# Fitting an antibody Fv to the toxin CcdB

The starting design is an antibody Fv with no reliably predicted position on its target, the toxin CcdB from Campylobacterota.

Target sequence: MAQFDVYPNPNESSAALFPYLVDITNPLHDDLKLRVVVPLCSDGAAIRHLNPIFTIEGKAVYLSVMDIAGVPASLLSKAPVANLSEKHSEIIDAIDFLLNGF

Starting design: VH: EVQLQESGPSLVKPSQTLSLTCSVTGDSITRGYWNWIRKFPGNKLEYMGYIYKSGTTYYNPSLKSRISITRDTSKNQYYLQLNSVTTEDTATYYCAREIGLGGFDYWGQGTTLTVSS VL: DVLMTQTPLSLPVSLGDQASISCRSSQSLLDRYGNNYLEWYLQKPGQSPKLLIYKASNRASGVPDRFSGSGSGTDFTLKISRVEAEDLGVYYCFQAFYILGTFGAGTKLELK

Predicted structure:
């Protein structure tokens, strides 16, 4: 697993709203059994500056930074479907905006 | 007190490049979103784009091939460049600060630019 | 693009009147947390626009309480309880929900 890998959401009860999870955990922390993920949301509208939009498997989804969470690494057992490392600045800016505002 | 001030030429010929400066005092452009907005004759407002504290930019798709927003953090200034202007680019140009909770809370006084042959 | 429709485009008033300005968006501005990303601006003659209301109903710093914003989803209203001379000018709504923000066409508040 690599930073910014995109996984299918394994939780069937939330997968319709959150089809994917983005692993944002830095490789320095790969020895931990937890990963920090941000869901990609399929429904609703993106909030300006807070929720950048990406295309994953031909679907428009937005990064739901308010739903950032720690999950067991074992939950991310399937192969990733994409990697968003080229979007690093957009993802970090959204998290920075959430945490620090200006 | 935060103040923004636009500067640049008031007249540009068609096909030339418009270049404007926003000078900021009372705050640092290394924080927040720094925007360009213009008002056409007839009072229509158009959002043009921003530069974020990280240096990341966003541009209105209608302008994407012609617009560039840059900054010089050492001067606390950010810039608008609009290429290949036409008479339809005649407007008053504003720079504006954007707070994280929403809203353009401080605007420059505006600078009127006319595109005419 | 999200279309913002303001009505009326011109609103003649007498000082002391109540004024009401409508803004309607072509798409919902309501997030799943209950926030509405609609802003109101006033541009007085010879001045730059000034923020009056953010998130549909919150007055910006220094804005008198005679200004109030309301609405949700696609329909929003700005009310001025008692119009004063310094309230004259053009009022704009702005949607700040999508990354490409869009303005309404403006409502000119003017004396009869």
């Amino acid at each position: 697993m690599a930073q910014f890998d995109v996984y299918p959401n394994p939780n069937e009860s939330s997968a319709a709203l959150f089809p994917y999870l983005v692993d944002i955990t830095n490789p320095l922390h790969d020895d931990l059994k937890l990963r920090v993920v941000v869901p990609l949301c399929s429904d609703g509208a993106a909030i300006r500056h807070l929720n950048p939009i990406f295309t994953i498997e031909g679907k428009a989804v937005y990064l739901s930074v308010m739903d950032i969470a720690g999950v067991p690494a074992s939950l991310l057992s399937k192969a990733p479907v994409a990697n968003l490392s080229e979007k690093h600045s957009e993802i970090i800016d959204a998290i920075d905006f959430l945490l620090n505002g200006f | 007190e935060v103040q923004l001030q636009e500067s640049g030429p008031s007249l540009v010929k068609p096909s030339q490049t418009l270049s404007l400066t926003c000078s900021v005092t009372g705050d640092s452009i290394t924080r927040g979103y720094w925007n360009w907005i213009r008002k056409f004759p007839g009072n229509k407002l158009e959002y043009m784009g921003y530069i974020y504290k990280s240096g990341t930019t966003y541009y209105n798709p209608s302008l994407k091939s012609r617009i560039s927003i840059t900054r010089d953090t050492s001067k606390n200034q950010y810039y608008l460049q609009l290429n290949s202007v036409t008479t339809e680019d005649t407007a008053t140009y504003y720079c504006a600060r954007e707070i994280g909770l929403g809203g353009f809370d401080y605007w420059g006084q505006g600078t009127t630019l006319t595109v005419s042959s | 693009d999200v279309l913002m429709t303001q009505t009326p485009l011109s609103l003649p008033v007498s000082l002391g009147d109540q004024a009401s300005i409508s803004c309607r968006s072509s798409q919902s501005l309501l997030d799943r947390y209950g926030n509405n990303y609609l802003e109101w601006y006033l541009q007085k003659p010879g001045q730059s626009p000034k923020l009056l209301i953010y998130k549909a109903s919150n007055r910006a710093s220094g804005v008198p309480d005679r200004f109030s914003g309301s609405g949700s989803g696609t329909d929003f209203t700005l009310k001025i309880s008692r119009v004063e001379a310094e309230d004259l000018g053009v009022y704009y709504c702005f949607q700040a929900f999508y990354i490409l923000g869009t303005f309404g066409a403006g409502t000119k508040l003017e004396l009869k």

Nothing here is measured at the bench: every structure and outcome is a computed prediction. Each round edits the parent, meaning the best design so far. Binder residues are marked heavy-chain or light-chain, and numbering runs sequentially along each chain rather than following an antibody scheme.

## CDR-H2 and the target's acidic helix

Q: In round 1, do heavy-chain Y50W and K53R improve complementarity with the target?

A: Yes, predicted binding improves, and both edits enter the parent. The Fv now settles into a defined position. Heavy-chain W50 lays its broad ring against target H49, while heavy-chain R53 forms a salt bridge with target D96. Both pairings make chemical sense, but this round cannot divide the credit.

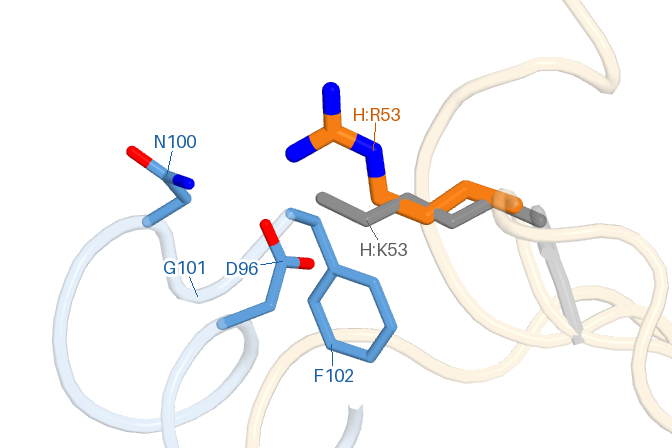
Heavy-chain K53R, with the old side chain gray, the new one orange, and target D96, N100, G101 and F102 blue. Dashes in these pictures mark polar contacts in a single prediction; a bond that most other predictions lack is treated as absent in the text.

Q: Which better describes the heavy-chain Y52R variant of round 2: a stronger predicted binder than the parent, or a weaker one?

A: A weaker one, so the parent stays. Heavy-chain Y52 rests against target D93 and D96 and hydrogen-bonds to D96. Arginine might seem a natural partner for these acids, yet the Fv can no longer be placed reliably. The ring probably provides a fit that charge cannot replace.

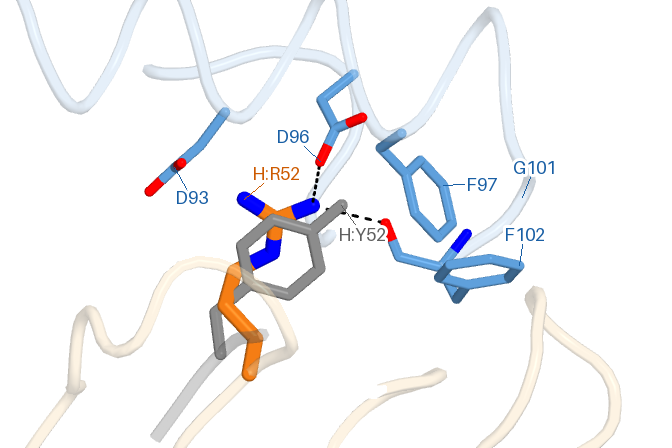
Heavy-chain Y52R beside target D93, D96 and F97.

Q: Does heavy-chain T56P, in round 3, cost us anything in binding?

A: Yes, predicted binding falls, and the edit is dropped. Heavy-chain T56 hydrogen-bonds to target D93, whereas the proline variant has no dependable placement. Proline lacks the hydroxyl and constrains the backbone, and either change could unsettle the loop.

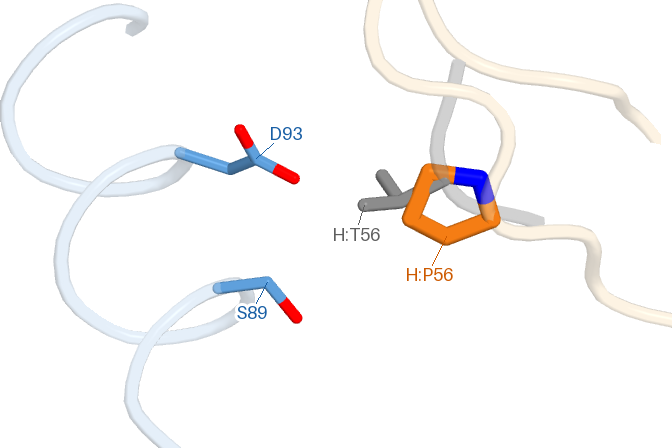
Heavy-chain T56P near target S89 and D93.

## The CDR3 loops

Q: Does light-chain F97L improve complementarity in round 4?

A: Yes, predicted binding improves greatly, and this variant becomes the parent. In CDR-L3, phenylalanine lies against target A45, A46 and I47. Leucine keeps the contacts with A45 and I47, along with the main-chain hydrogen bond to target R48. A smaller, branched hydrophobic group may seat this target loop more comfortably, despite touching less of it.

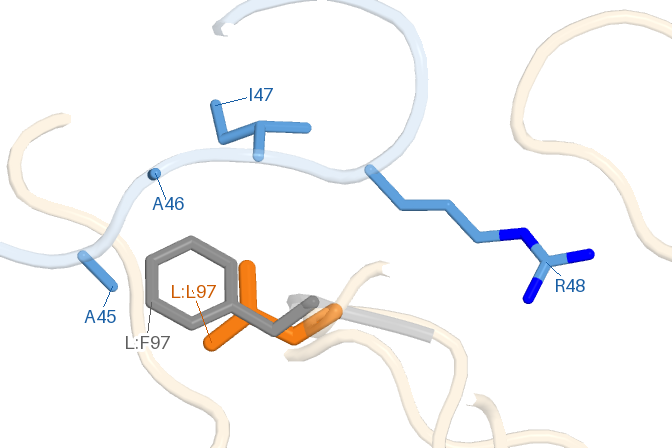
Light-chain F97L against target A45, A46, I47 and R48.

Q: Is the heavy-chain I99R variant of round 5 a stronger binder than the parent, or a weaker one?

A: It is predicted to be stronger, and the edit is carried forward. Isoleucine in CDR-H3 only grazes target F102, while arginine makes real contact with it. Longer reach is the likely benefit, and a positive group can also suit an aromatic neighbour.

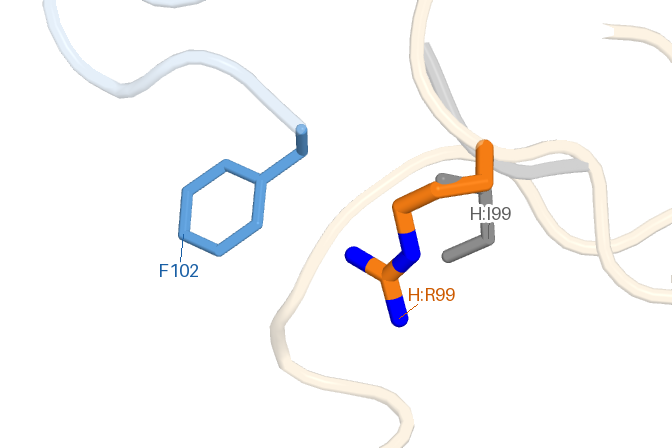
Heavy-chain I99R next to target F102.

Q: In round 6, does heavy-chain E98Q cost us any binding?

A: Yes, some modelled binding is lost, so glutamate stays. In CDR-H3, heavy-chain E98 forms a salt bridge with target R48 and both touches and hydrogen-bonds to target H49. Glutamine retains only the hydrogen bond, and light-chain I99 also loses its backbone bond to R48. Since the two side chains are similar in size, the missing charge is the probable cause.

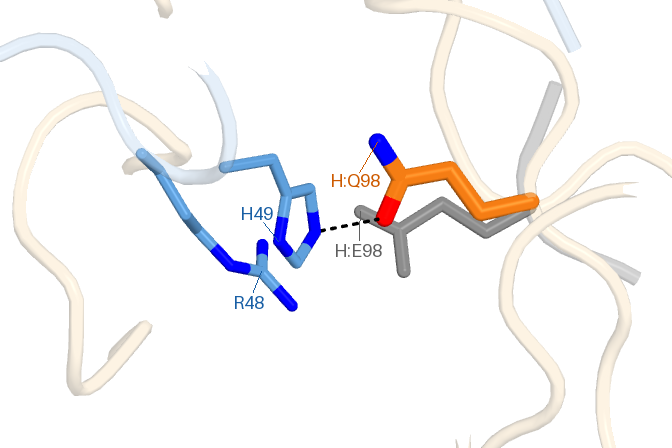
Heavy-chain E98Q with target R48 and H49.

## Around target H49 and D96

Q: Does heavy-chain W50Y improve the fit in round 7?

A: No, predicted binding worsens, and tryptophan remains. This reversal isolates one edit from round 1 and shows that heavy-chain W50 helps in the current parent. Either ring touches target H49, but with tyrosine, heavy-chain R53 stops packing against target D96, while light-chain R32 picks up target F18. The larger ring may position the Fv better.

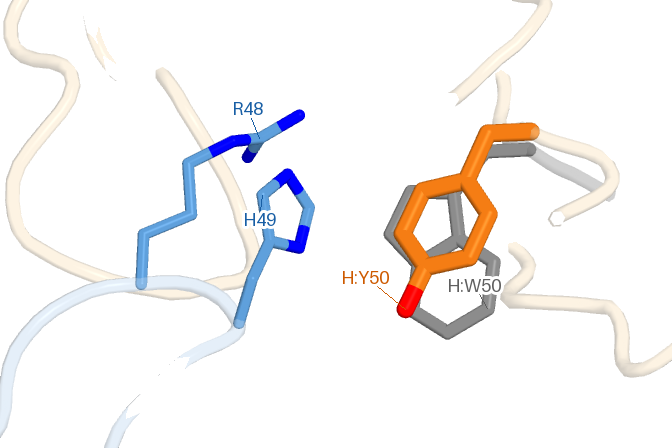
Heavy-chain W50Y beside target R48 and H49.

Q: Which describes heavy-chain R53Y in round 8: stronger than the parent, or weaker?

A: Far weaker in the prediction, so it is set aside. Heavy-chain R53 lies against target D96 and F102 and makes a salt bridge with D96. Tyrosine still touches and hydrogen-bonds to D96, but gives up the charge pair and the F102 contact. A neutral donor appears to be a poor substitute.

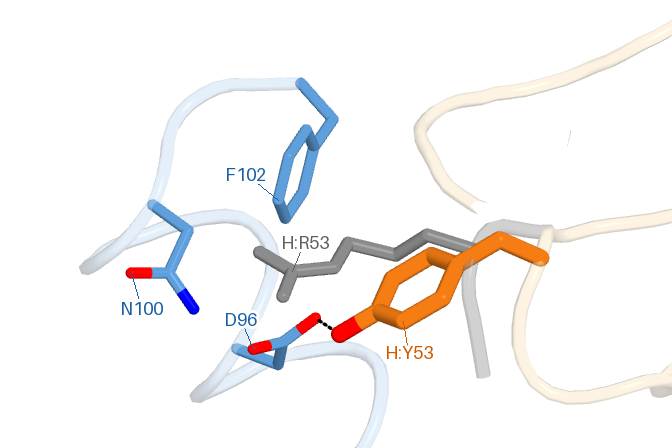
Heavy-chain R53Y among target D96, N100 and F102.

Q: Does heavy-chain Y33F cost us anything in round 9?

A: No cost; predicted binding roughly holds, though without a gain the parent is kept. Both rings at this CDR-H1 position sit against target H49 and F97, suggesting that the hydroxyl adds little in this setting.

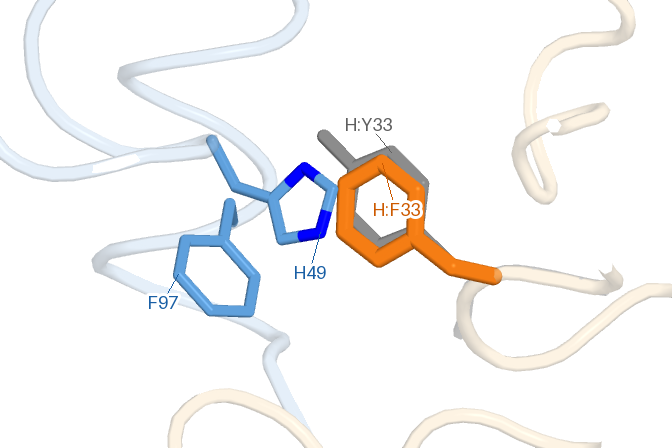
Heavy-chain Y33F with target H49 and F97.

## Beside target R48

Q: In round 10, do heavy-chain F104Y and light-chain Y98Q improve complementarity?

A: No, computed binding is about unchanged, and neither is adopted. Heavy-chain F104 in CDR-H3 only brushes target R48, and tyrosine adds a hydrogen bond to it. Light-chain position 98 in CDR-L3 hardly reaches R48 with either residue. Meanwhile, heavy-chain G100 loses its main-chain bond to target F102, and heavy-chain R53 its packing against target D96. Gains and losses may cancel.

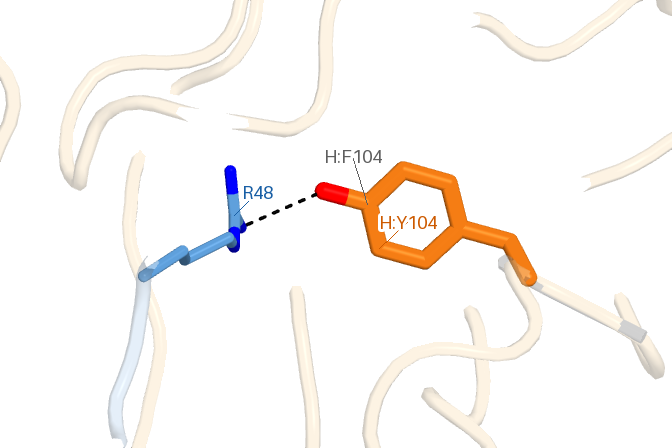
Heavy-chain F104Y near target R48.

Q: Does light-chain Y98Q alone, in round 11, make a stronger binder or a weaker one?

A: Neither; it is predicted to bind about equally, and the parent stands. The glutamine's backbone hydrogen-bonds to target R48, which also gains contacts with heavy-chain Y47 and L101. However, packing is lost between heavy-chain R53 and target D96, and between light-chain L97 and target I47. The side chain itself seems to matter little.

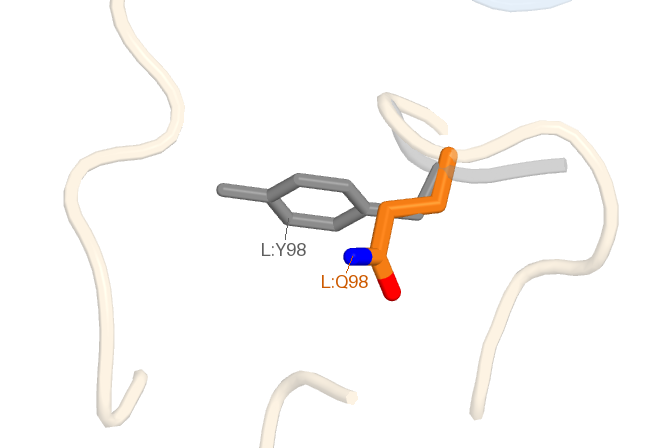
Light-chain Y98Q, with no target residue close enough to be drawn.

## Across the helix and loop contacts

Q: Round 12 tries heavy-chain Y52R on the current parent. Does it cost us binding?

A: Yes, predicted binding again drops, and tyrosine is retained. This time arginine is seen forming salt bridges with target D93 and D96, as well as touching D93 and bonding to its backbone. It sacrifices tyrosine's packing against target D96 and F97 and the hydrogen bond to the F97 backbone. Salt bridges must compete with water, and these apparently fail to repay the loss of the ring.

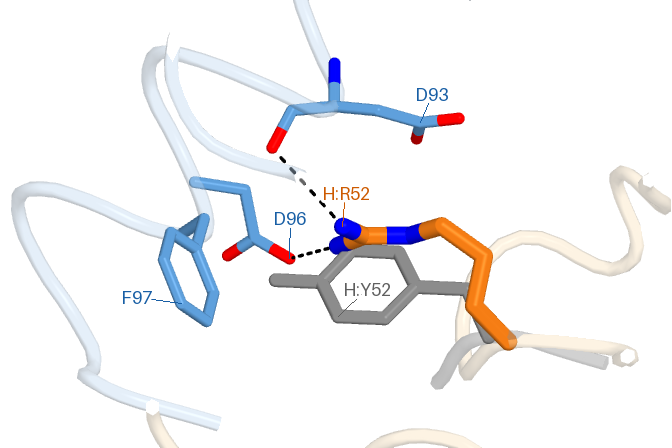
Heavy-chain Y52R with target D93, D96 and F97.

Q: Does light-chain L97F improve complementarity in round 13?

A: No, modelled binding worsens sharply, so leucine stays. Phenylalanine regains target A46, and heavy-chain Y47 bonds to target R48. Yet light-chain R32 loses its hydrogen bond to target Y62, light-chain Y33 leaves target I47, and heavy-chain R53 no longer packs against target D96. Together with round 4, this suggests that the bulkier ring disturbs the wider fit.

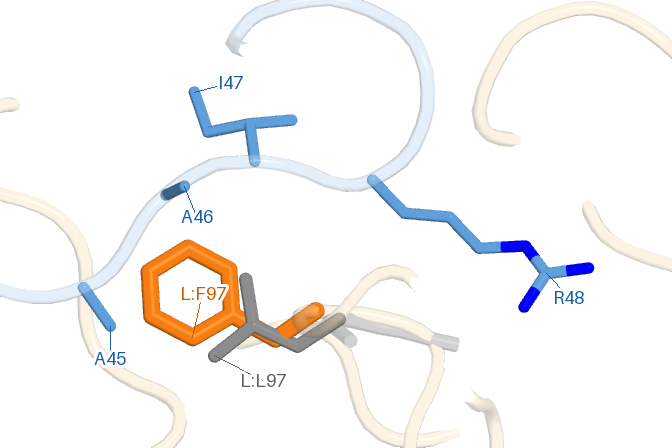
Light-chain L97F against target A45, A46, I47 and R48.

Q: Is the light-chain A96I variant of round 14 stronger than the parent, or weaker?

A: It is expected to bind more weakly and is discarded. Alanine in CDR-L3 scarcely meets target R48. Isoleucine presses against it, and heavy-chain Y47 gains a hydrogen bond to it. These added contacts do not explain the decline.

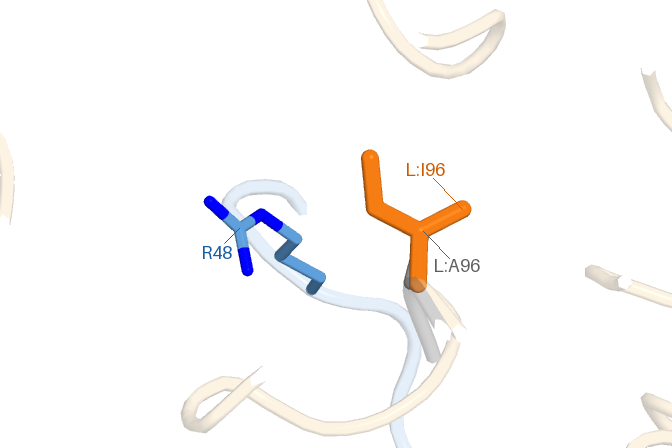
Light-chain A96I next to target R48.

Q: In round 15, do heavy-chain Y33F and F104Y together cost us anything?

A: Yes, predicted binding weakens, leaving the parent in place. Heavy-chain F33 keeps target H49 and F97, and heavy-chain Y104 hydrogen-bonds to target R48. The bond from heavy-chain G100 to target F102 disappears, as does the packing of heavy-chain R53 against target D96. Round 10 tolerates those same losses, so contacts alone do not account for the difference. Edits tolerated in separate variants need not combine harmlessly.

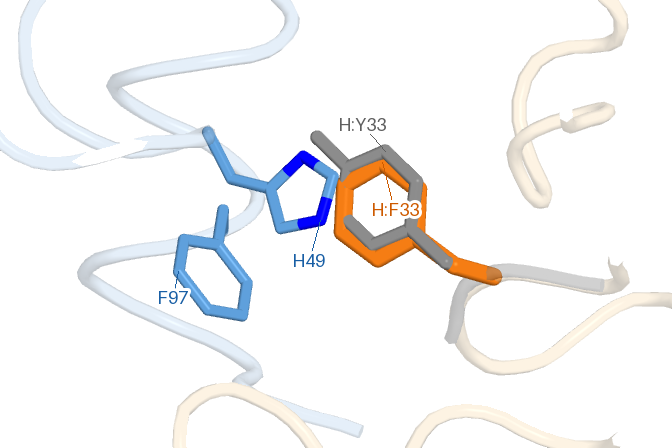
Heavy-chain Y33F beside target H49 and F97.

Q: Do heavy-chain E98N and light-chain Y33W improve complementarity in round 16?

A: No, predicted binding is far worse, and neither is kept. Asparagine, shorter than glutamate and neutral, only skims target R48 and H49, while tryptophan in CDR-L1 touches target I47 as tyrosine does. New hydrogen bonds join heavy-chain Y33 to target H49 and the light-chain A96 backbone to target R48. Others vanish: heavy-chain G100 to target F102, light-chain R32 to target Y62, and light-chain I99 to target R48. Round 6 makes the lost salt bridge a plausible contributor, but neither edit is tested alone.

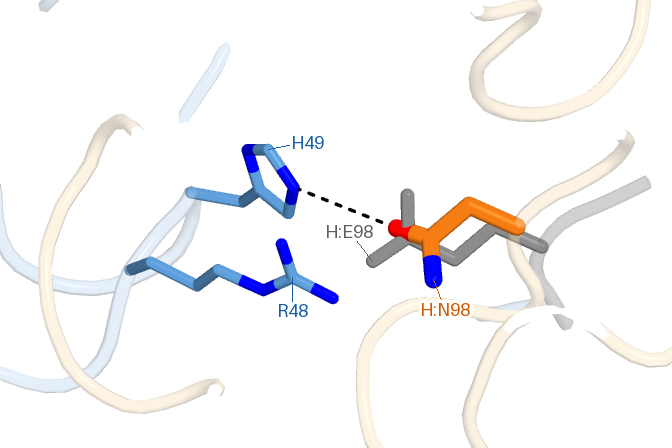
Heavy-chain E98N with target R48 and H49.

## The whole interface

The best design comes from round 5 and carries heavy-chain Y50W, K53R and I99R with light-chain F97L. It has a confidently modelled interface and is predicted to bind far better than the start.

Final design: VH: EVQLQESGPSLVKPSQTLSLTCSVTGDSITRGYWNWIRKFPGNKLEYMGWIYRSGTTYYNPSLKSRISITRDTSKNQYYLQLNSVTTEDTATYYCARERGLGGFDYWGQGTTLTVSS VL: DVLMTQTPLSLPVSLGDQASISCRSSQSLLDRYGNNYLEWYLQKPGQSPKLLIYKASNRASGVPDRFSGSGSGTDFTLKISRVEAEDLGVYYCFQALYILGTFGAGTKLELK

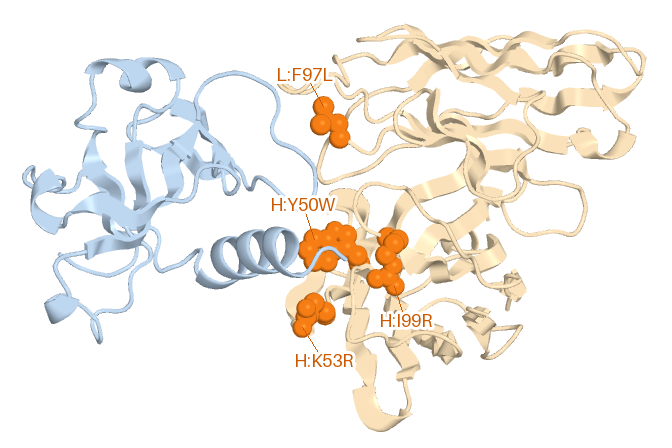
The final complex, with the target pale blue, the binder pale orange, and side chains that differ from the start as orange spheres.

Along the target's acidic helix, the predictions favor a mix of shape and charge: tyrosine at heavy-chain 52 against D93, D96 and F97, arginine at heavy-chain 53 paired with D96, and threonine at heavy-chain 56 bonded to D93. Nearby, target F102 is better served by arginine than isoleucine at heavy-chain 99.

At the target loop from A45 to H49, they favor negatively charged glutamate at heavy-chain 98 for R48, a broad tryptophan at heavy-chain 50 for H49, and a compact leucine at light-chain 97 for A45 and I47. Heavy-chain Y33F and light-chain Y98Q are each tolerated alone.

They argue against neutralizing heavy-chain R53 or E98, placing arginine at heavy-chain 52 or proline at heavy-chain 56, combining heavy-chain Y33F with F104Y, and adding bulk at light-chain 96 or 97. Extra contacts with target R48 are not enough to improve predicted binding.